Engineer: The target is a helix-turn-helix domain-containing protein from Providencia, possibly just one domain of it. The site is a mostly helical patch with adjoining loops.

The target sequence is MKSNIDVSILISNELKKLREKTGLTTKEFSEIIKKKPQQLYRYEKGVNRIDIDTVIIYLRALDILPIDFFEEIDQKIELKKSNERFF

The starting nanobody, numbered sequentially along its chain, is QVQLVESGGGLVQAGGSLRLSCAASRRSSSIQQSAWFRQAPGKEREFVAKIILKIGKKTYGDSVKGRFTISRDNAEYLVYLQMDSLKPEDTAVYYCAAGKRLMTSVDEENFDYWGQGTQVTVSS

The predicted pose of the binder on its target:
């Protein structure tokens, strides 16, 4: 079965939503995770594909267990697959 | 487990100043933010000030803005609260809190560790 879901974009979007809940700007959050603001901006915009090391650093700064985050990602992927299979 | 202990409370006349300190039983890198709350007799606990420990970003409740200053310490204490231009309305038990998650909301549920409080009394 082929999926037309871009998982990297989905992950970046969810990380951006989680950052926004902190009330921190991209610049402020980049200081916490020790990344350059433009690098983080490009990840969140989907211009650059986010690497797994950066995902983990992002999640640790948020005190979110990777297993919990990826369980949610997997649920979103399965929901999209279910909707596409219907047709 | 982190235990928080407040100190520096007491009796002061209106217009005076106090400095509260919050000691933590251990320093944990998982603590991302610290805050002060207060509760006056017969009232709900209210937010006073918050700091994001890694970057020093500060947030204040409207009633204390311009008079109170939260700051962090890398040595003996977790955070301080400098209280200037004190008013009788500032009379309350002051609580130190710490949280593992970064949240824009200042709701009490966003903080995982709490001290037992220190009394501040401001006489007219």
């Amino acid at each position: 079965m082929k999926s037309n879901i871009d998982v990297s974009i989905l992950i970046s979007n969810e990380l951006k939503k989680l950052r926004e809940k902190t009330g921190l700007t991209t610049k402020e959050f980049s200081e916490i995770i020790k990344k350059k603001p433009q690098q983080l901006y490009r990840y969140e915009k989907g211009v650059n594909r986010i690497d797994i090391d950066t995902v983990i650093i992002y999640l640790r700064a948020l005190d979110i267990l990777p297993i919990d985050f990826f369980e949610e990602i997997d649920q979103k992927i399965e929901l999209k697959k279910s909707n596409e299979r219907f047709f | 487990q982190v235990q928080l202990v407040e100190s520096g409370g007491g009796l002061v006349q209106a217009g005076g100043s106090l400095r509260l300190s919050c000691a933590a039983s251990r320093r944990s890198s998982s603590i991302q933010q610290s805050a002060w709350f207060r509760q006056a007799p017969g009232k709900e606990r209210e937010f006073v000030a918050k700091i994001i420990l890694k970057i020093g970003k500060k947030t204040y409740g409207d009633s204390v803005k311009g008079r109170f200053t939260i700051s962090r310490d890398n040595a003996e204490y977790l955070v301080y609260l400098q209280m200037d231009s004190l008013k009788p309305e500032d009379t309350a038990v002051y609580y130190c809190a710490a949280g593992k998650r970064l949240m824009t909301s200042v709701d009490e549920e966003n903080f995982d560790y709490w001290g037992q409080g220190t009394q501040v009394t401001v006489s007219s």

Analyst: Every structure and binding outcome here is computed, not measured. Each trial alters the running best, which stays in place unless a variant beats it.

Engineer: The first trial is Arg101Ser + Met103Leu, in CDR3. Arg101 rests against the target's Asp63, while Met103 only grazes its Lys21 and Thr22. Gain, loss or neutral?

Analyst: A predicted gain, and both mutations carry forward. Ser101 hydrogen-bonds to the backbone of the target's Leu62, and Leu103 nestles against its Leu18, Leu62 and Ile64. The binder's Leu102 gains contact with the target's Phe29 and a backbone hydrogen bond to Ala61, although the binder's Asp112 now nears the like-charged Asp63. The loop probably seats more snugly, but neither mutation can take sole credit.

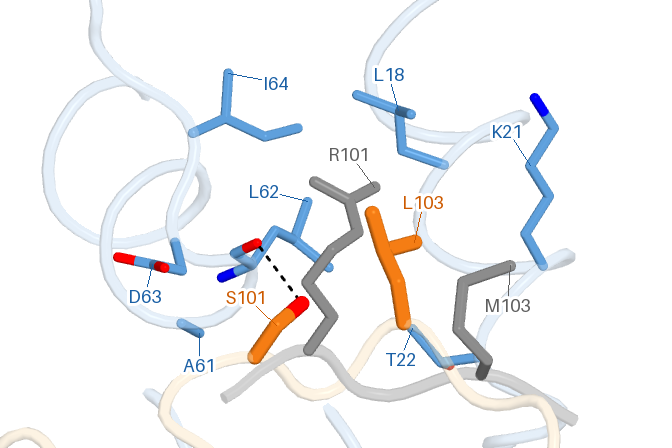
Arg101Ser + Met103Leu near the target's Leu18, Leu62, Asp63 and Ile64, with old side chains gray, new ones orange and target residues blue. Here and below, any dashes link polar atoms that lie close in one sampled model; the text goes by what most predictions agree on, which may be fewer bonds.

Engineer: Gln32Ser + Ser101Asn: good idea or bad? Gln32, in CDR1, brushes the target's Ile32, Arg60 and Ala61, and Ser101 has that backbone bond.

Analyst: Bad idea; predicted binding drops. Ser32 only skims the target's Ala61, and Asn101 loses the bond to Leu62. The binder's Thr104 gains contact with the target's Thr22, but Leu102 lets go of Leu24, Phe29 and Ala61's backbone, suggesting that CDR3 is unseated.

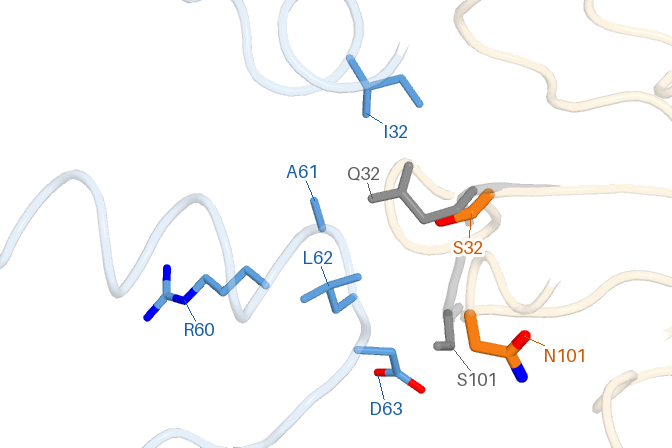
Gln32Ser + Ser101Asn beside the target's Ile32, Ala61 and Leu62.

Engineer: Does Gln32Ile + Lys54Ile hold on as well as the running best? Gln32 has only those light contacts, and Lys54, in CDR2, lies against the target's Ile32.

Analyst: No, it is predicted to hold far less well, with no reliable bound arrangement. Isoleucine's early branching may fit poorly where flexible polar side chains sat.

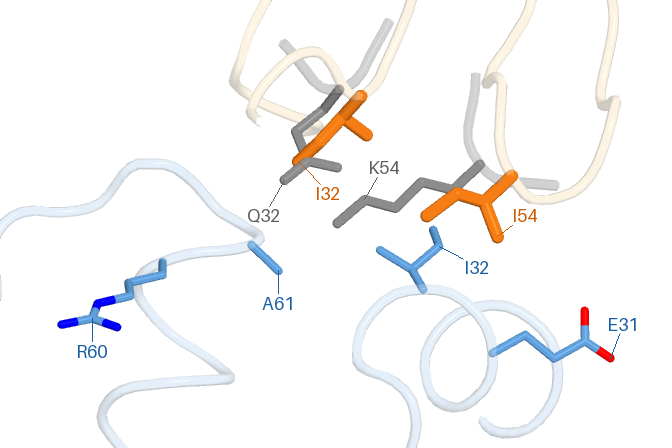
Gln32Ile + Lys54Ile near the target's Glu31, Ile32 and Ala61.

Engineer: Should I expect Ser101Asp + Leu102Met to change binding? Ser101 bonds to the target's Leu62, while Leu102 touches its Thr22, Leu24, Phe29, Ile32 and Ala61.

Analyst: Expect a large change for the worse, with the binder's position left uncertain. Aspartate would bring negative charge near the target's Asp63, and methionine may fill leucine's hydrophobic niche less neatly.

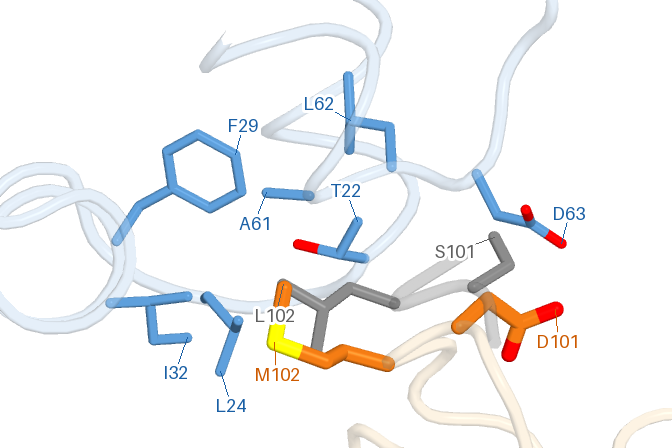
Ser101Asp + Leu102Met with the target's Leu24, Phe29, Leu62 and Asp63.

Engineer: Is Ile52Trp + Lys57Asn an improvement? In CDR2, Ile52 leans on the target's Leu24, and Lys57 forms a salt bridge with its Glu28.

Analyst: No, a big predicted step backward, with no convincing complex. Neutral asparagine cannot keep the salt bridge, and tryptophan may be too bulky beside Leu24.

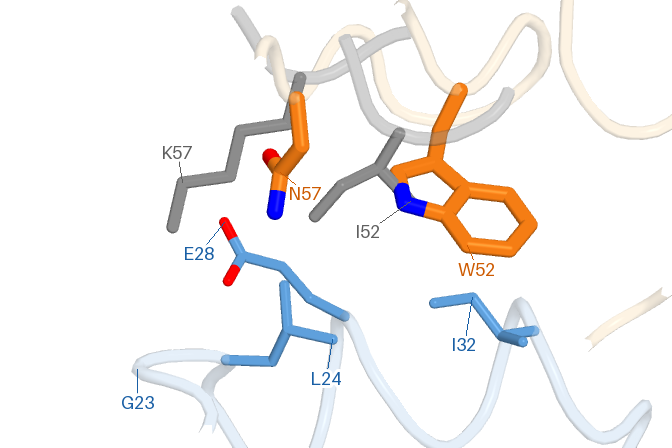
Ile52Trp + Lys57Asn facing the target's Leu24 and Glu28.

Engineer: Evaluate Ile55Gln + Leu103Phe. Ile55 lies across the target's Glu28, Glu31 and Ile32, and Leu103 meets its Leu18, Leu62 and Ile64.

Analyst: It probably underperforms the running best by a wide margin, and no dependable docking emerges. Glutamine gives up hydrophobic surface, while phenylalanine's rigid ring may crowd leucine's spot.

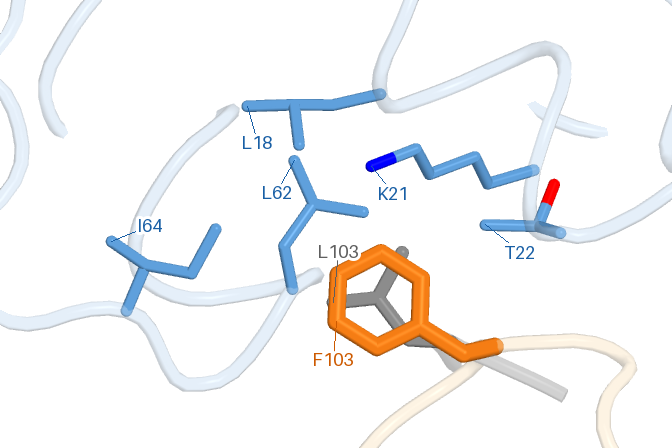
Leu103Phe among the target's Leu18, Leu62 and Ile64.

Engineer: How would you label Lys57Glu + Lys100Asn? Lys57 pairs with the target's Glu28, and Lys100, in CDR3, rests against its Asp63.

Analyst: A large predicted loss, with the binding mode unresolved. Both acidic target residues lose a positive neighbour, and Glu57 would likely repel Glu28.

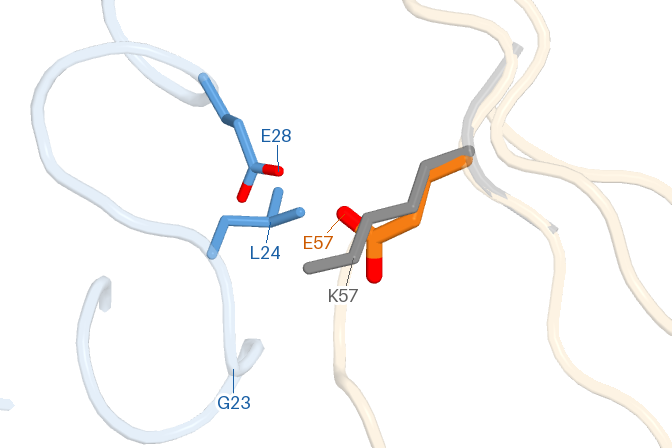
Lys57Glu, laid onto the earlier design's pose, near the target's Leu24 and Glu28.

Engineer: Is Lys57His + Ser101Tyr a good idea? It replaces the partners of the target's Glu28 and Leu62.

Analyst: A very bad one by the prediction, which cannot place the binder with confidence. Histidine is shorter than lysine and mostly uncharged, and tyrosine probably cannot reproduce serine's short-range hydrogen bond.

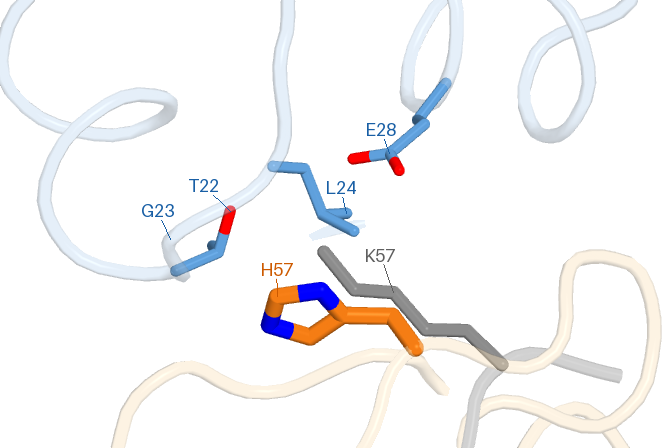
Lys57His beside the target's Gly23, Leu24 and Glu28.

Engineer: Does Gln32Trp + Leu103Trp hold on as well? Gln32 skims the target around Ala61, and Leu103 sits against its Leu18, Leu62 and Ile64.

Analyst: No, its predicted hold is weaker, and its placement is uncertain. As with phenylalanine, a large ring at 103 may not fit, though Trp32 could contribute too.

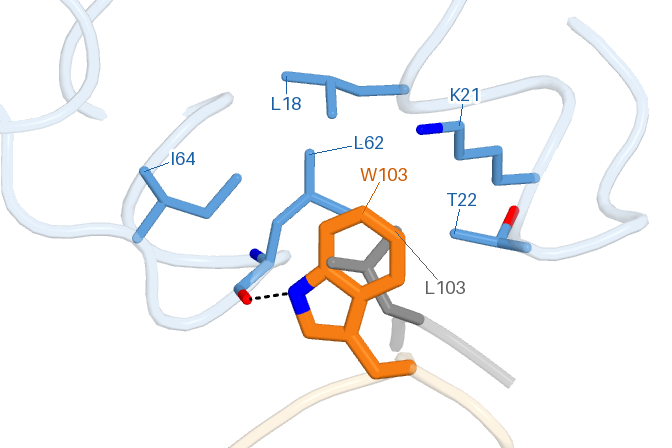
Leu103Trp with the target's Leu18, Leu62 and Ile64.

Engineer: Would Lys57Arg + Ser101Ile leave binding intact? Again the old residues supply the salt bridge to the target's Glu28 and the hydrogen bond to its Leu62.

Analyst: It is predicted to worsen binding sharply, with no trustworthy pose. Arginine keeps the charge, so suspicion falls on isoleucine, which lacks serine's hydroxyl, but arginine's different shape could also matter.

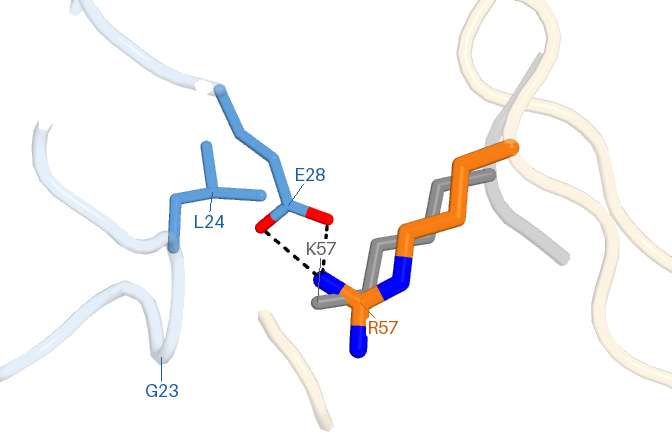
Lys57Arg near the target's Leu24 and Glu28.

Engineer: Does Lys100Phe + Leu102Asp improve on the running best? Lys100 adjoins the target's Asp63, and Leu102 occupies the niche by its Leu24 and Phe29.

Analyst: No, it is a major predicted setback, without a settled complex. Burying aspartate among hydrophobic residues is probably costly, and phenylalanine offers Asp63 no countercharge.

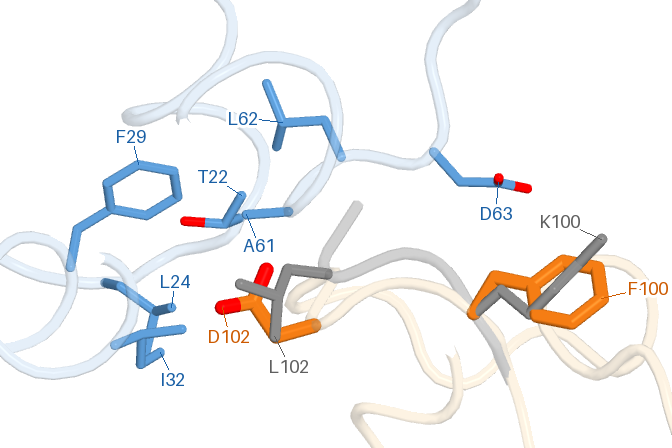
Lys100Phe + Leu102Asp, laid onto the earlier design's pose, near the target's Leu24, Phe29 and Asp63.

Engineer: Assess Leu102Ala + Leu103Pro. These leucines cover the target's hydrophobic patch, from Leu24 and Phe29 to Leu18 and Leu62.

Analyst: It probably falls far short, and the bound geometry is unclear. Alanine would leave the niche largely empty, while proline may distort the backbone beside the bond to the target's Ala61.

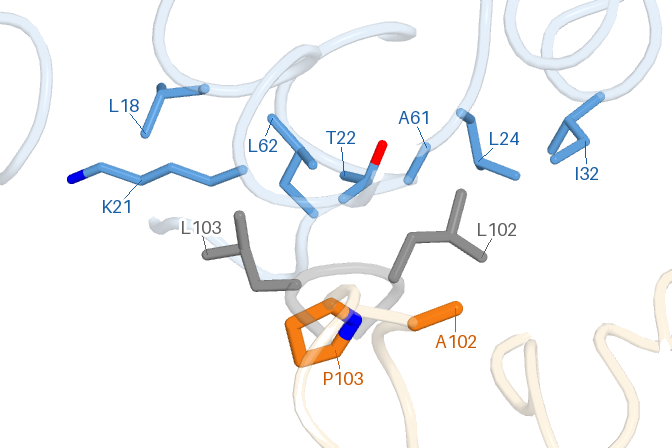
Leu102Ala + Leu103Pro, laid onto the earlier design's pose, with the target's Leu18, Leu24, Ala61 and Leu62.

Engineer: Gain, loss or neutral for Ser101Thr + Leu102Glu? Ser101 bonds to the target's Leu62, and Leu102 fills that same niche.

Analyst: A heavy predicted loss, with no credible docking. Threonine keeps a hydroxyl, so the likelier culprit is glutamate's charge in a greasy recess.

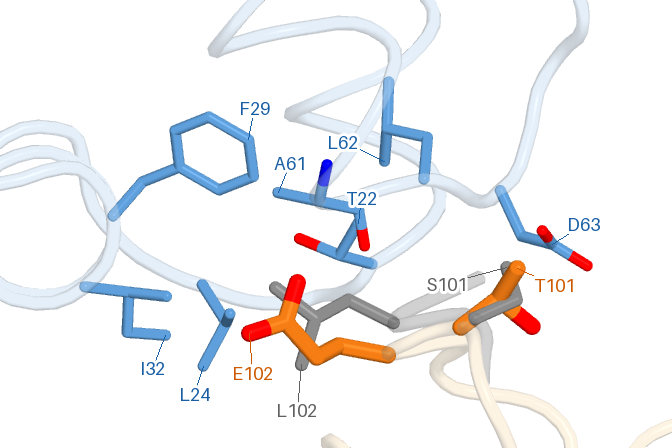
Ser101Thr + Leu102Glu, laid onto the earlier design's pose, near the target's Leu24, Phe29 and Leu62.

Engineer: Lys100Arg + Asn110Asp: good idea or bad? Lys100 touches the target's Asp63, while Asn110, also in CDR3, has no lasting target contact.

Analyst: Good idea; predicted affinity rises greatly, and this becomes the running best. Arg100 forms a salt bridge with Asp63, plausibly helped by its long reach and broad charged tip. Ser101 now also presses on the target's Leu62, and Leu103 settles against its Lys21, Thr22 and Leu62. Asp110 makes no steady contact, but an indirect contribution remains possible.

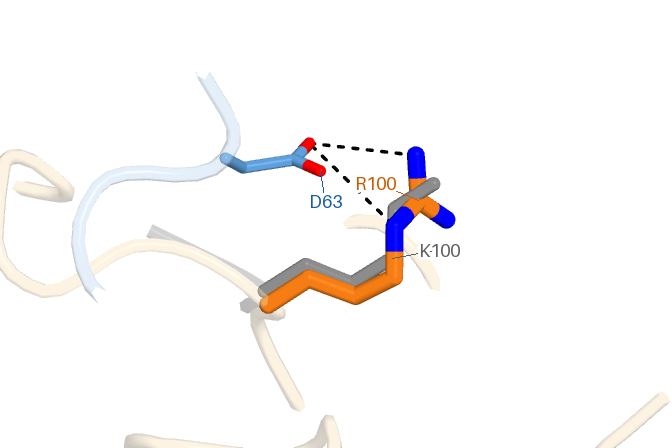
Lys100Arg beside the target's Asp63.

Engineer: Does Arg100Glu + Leu103Met hold on as well? Arg100 has that new salt bridge, and Leu103 those contacts around the target's Thr22.

Analyst: No, far less well in the prediction. Glu100 hardly reaches the target's Asp63, and Met103 keeps only Lys21. Ser101 loses its snug contact with Leu62, and Leu102 its contact with Thr22. The binder's Lys57 gains a bond to the target's Gly23 backbone and Asp112 leaves Asp63, but charge reversal and looser packing probably outweigh both.

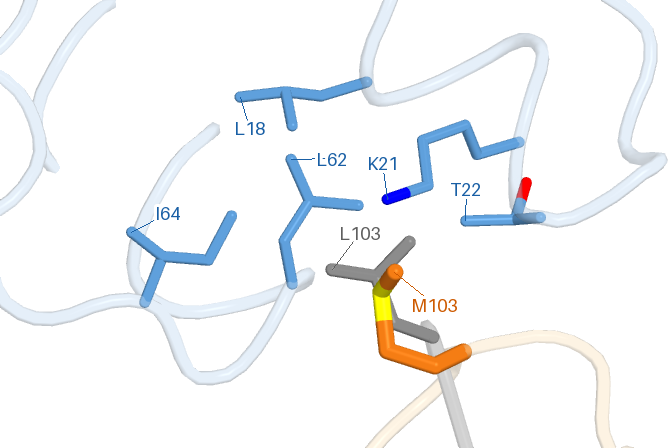
Leu103Met among the target's Lys21, Thr22 and Leu62.

Engineer: Should Gln32Phe + Ile52Val change binding? Gln32 grazes the target's Ile32 and Ala61, and Ile52 rests on its Leu24.

Analyst: Predicted binding stays about the same, so neither mutation is kept. Phe32 sits more firmly against the target's Ile32 and Ala61, while the shorter Val52 leaves Leu24 and just brushes Ile32. The effects may cancel.

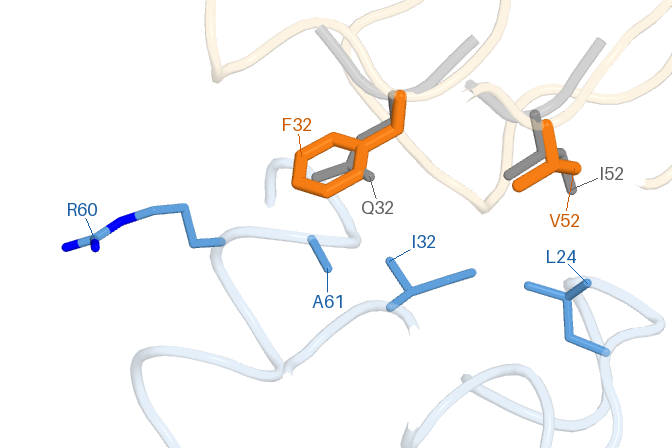
Gln32Phe + Ile52Val with the target's Leu24, Ile32 and Ala61.

Engineer: Is Lys58Thr + Thr104Ala an improvement? Neither Lys58 in CDR2 nor Thr104 in CDR3 touches the target consistently in the running best.

Analyst: Yes, a predicted improvement, and both are kept. Neither new residue makes steady target contact either, so the contacts do not explain the gain.

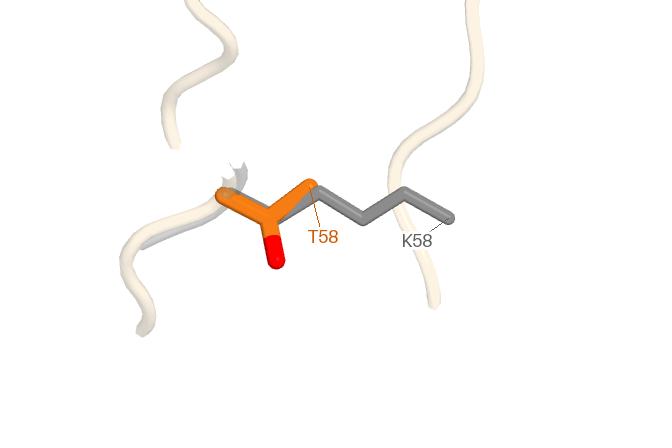
Lys58Thr, with no target residue close enough to be drawn.

Engineer: Which design is best overall?

Analyst: That one, carrying Lys58Thr + Lys100Arg + Arg101Ser + Met103Leu + Thr104Ala + Asn110Asp. It is predicted to bind far better than the start, with a confidently modelled interface.

Its sequence is QVQLVESGGGLVQAGGSLRLSCAASRRSSSIQQSAWFRQAPGKEREFVAKIILKIGKTTYGDSVKGRFTISRDNAEYLVYLQMDSLKPEDTAVYYCAAGRSLLASVDEEDFDYWGQGTQVTVSS

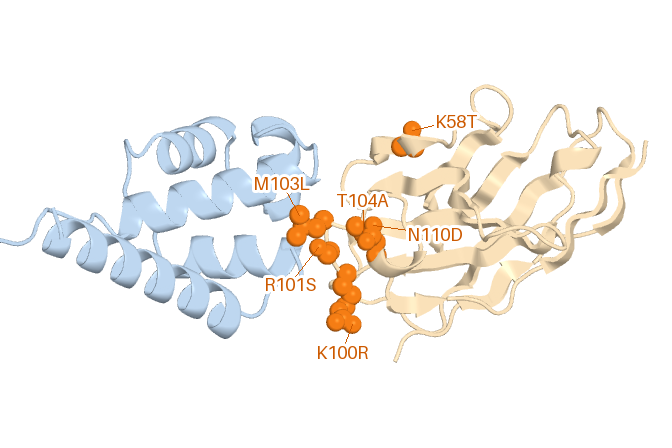
The whole final complex, with the target pale blue, the binder pale orange and side chains that differ from the start as orange spheres.

Engineer: What does this target want from a binder?

Analyst: The predictions favor a closely fitted hydrophobic centre flanked by positive charges. In CDR3, Leu102 fills the niche formed by the target's Thr22, Leu24, Phe29, Ile32 and Ala61, and bonds to Ala61's backbone. Leu103 covers the target's Lys21, Thr22 and Leu62, while small, polar Ser101 bonds to Leu62's backbone. On the flanks, Arg100 pairs with the target's Asp63 and Lys57 with its Glu28. CDR2 adds nonpolar contact, with Ile52 on the target's Leu24, and Lys54 and Ile55 on its Ile32.

Because mutations come in pairs, single-position preferences are inferences. Still, the predictions argue against acidic or neutral replacements at binder positions 57 and 100, larger residues at 101, charged or tiny ones at 102, and aromatic rings or proline at 103.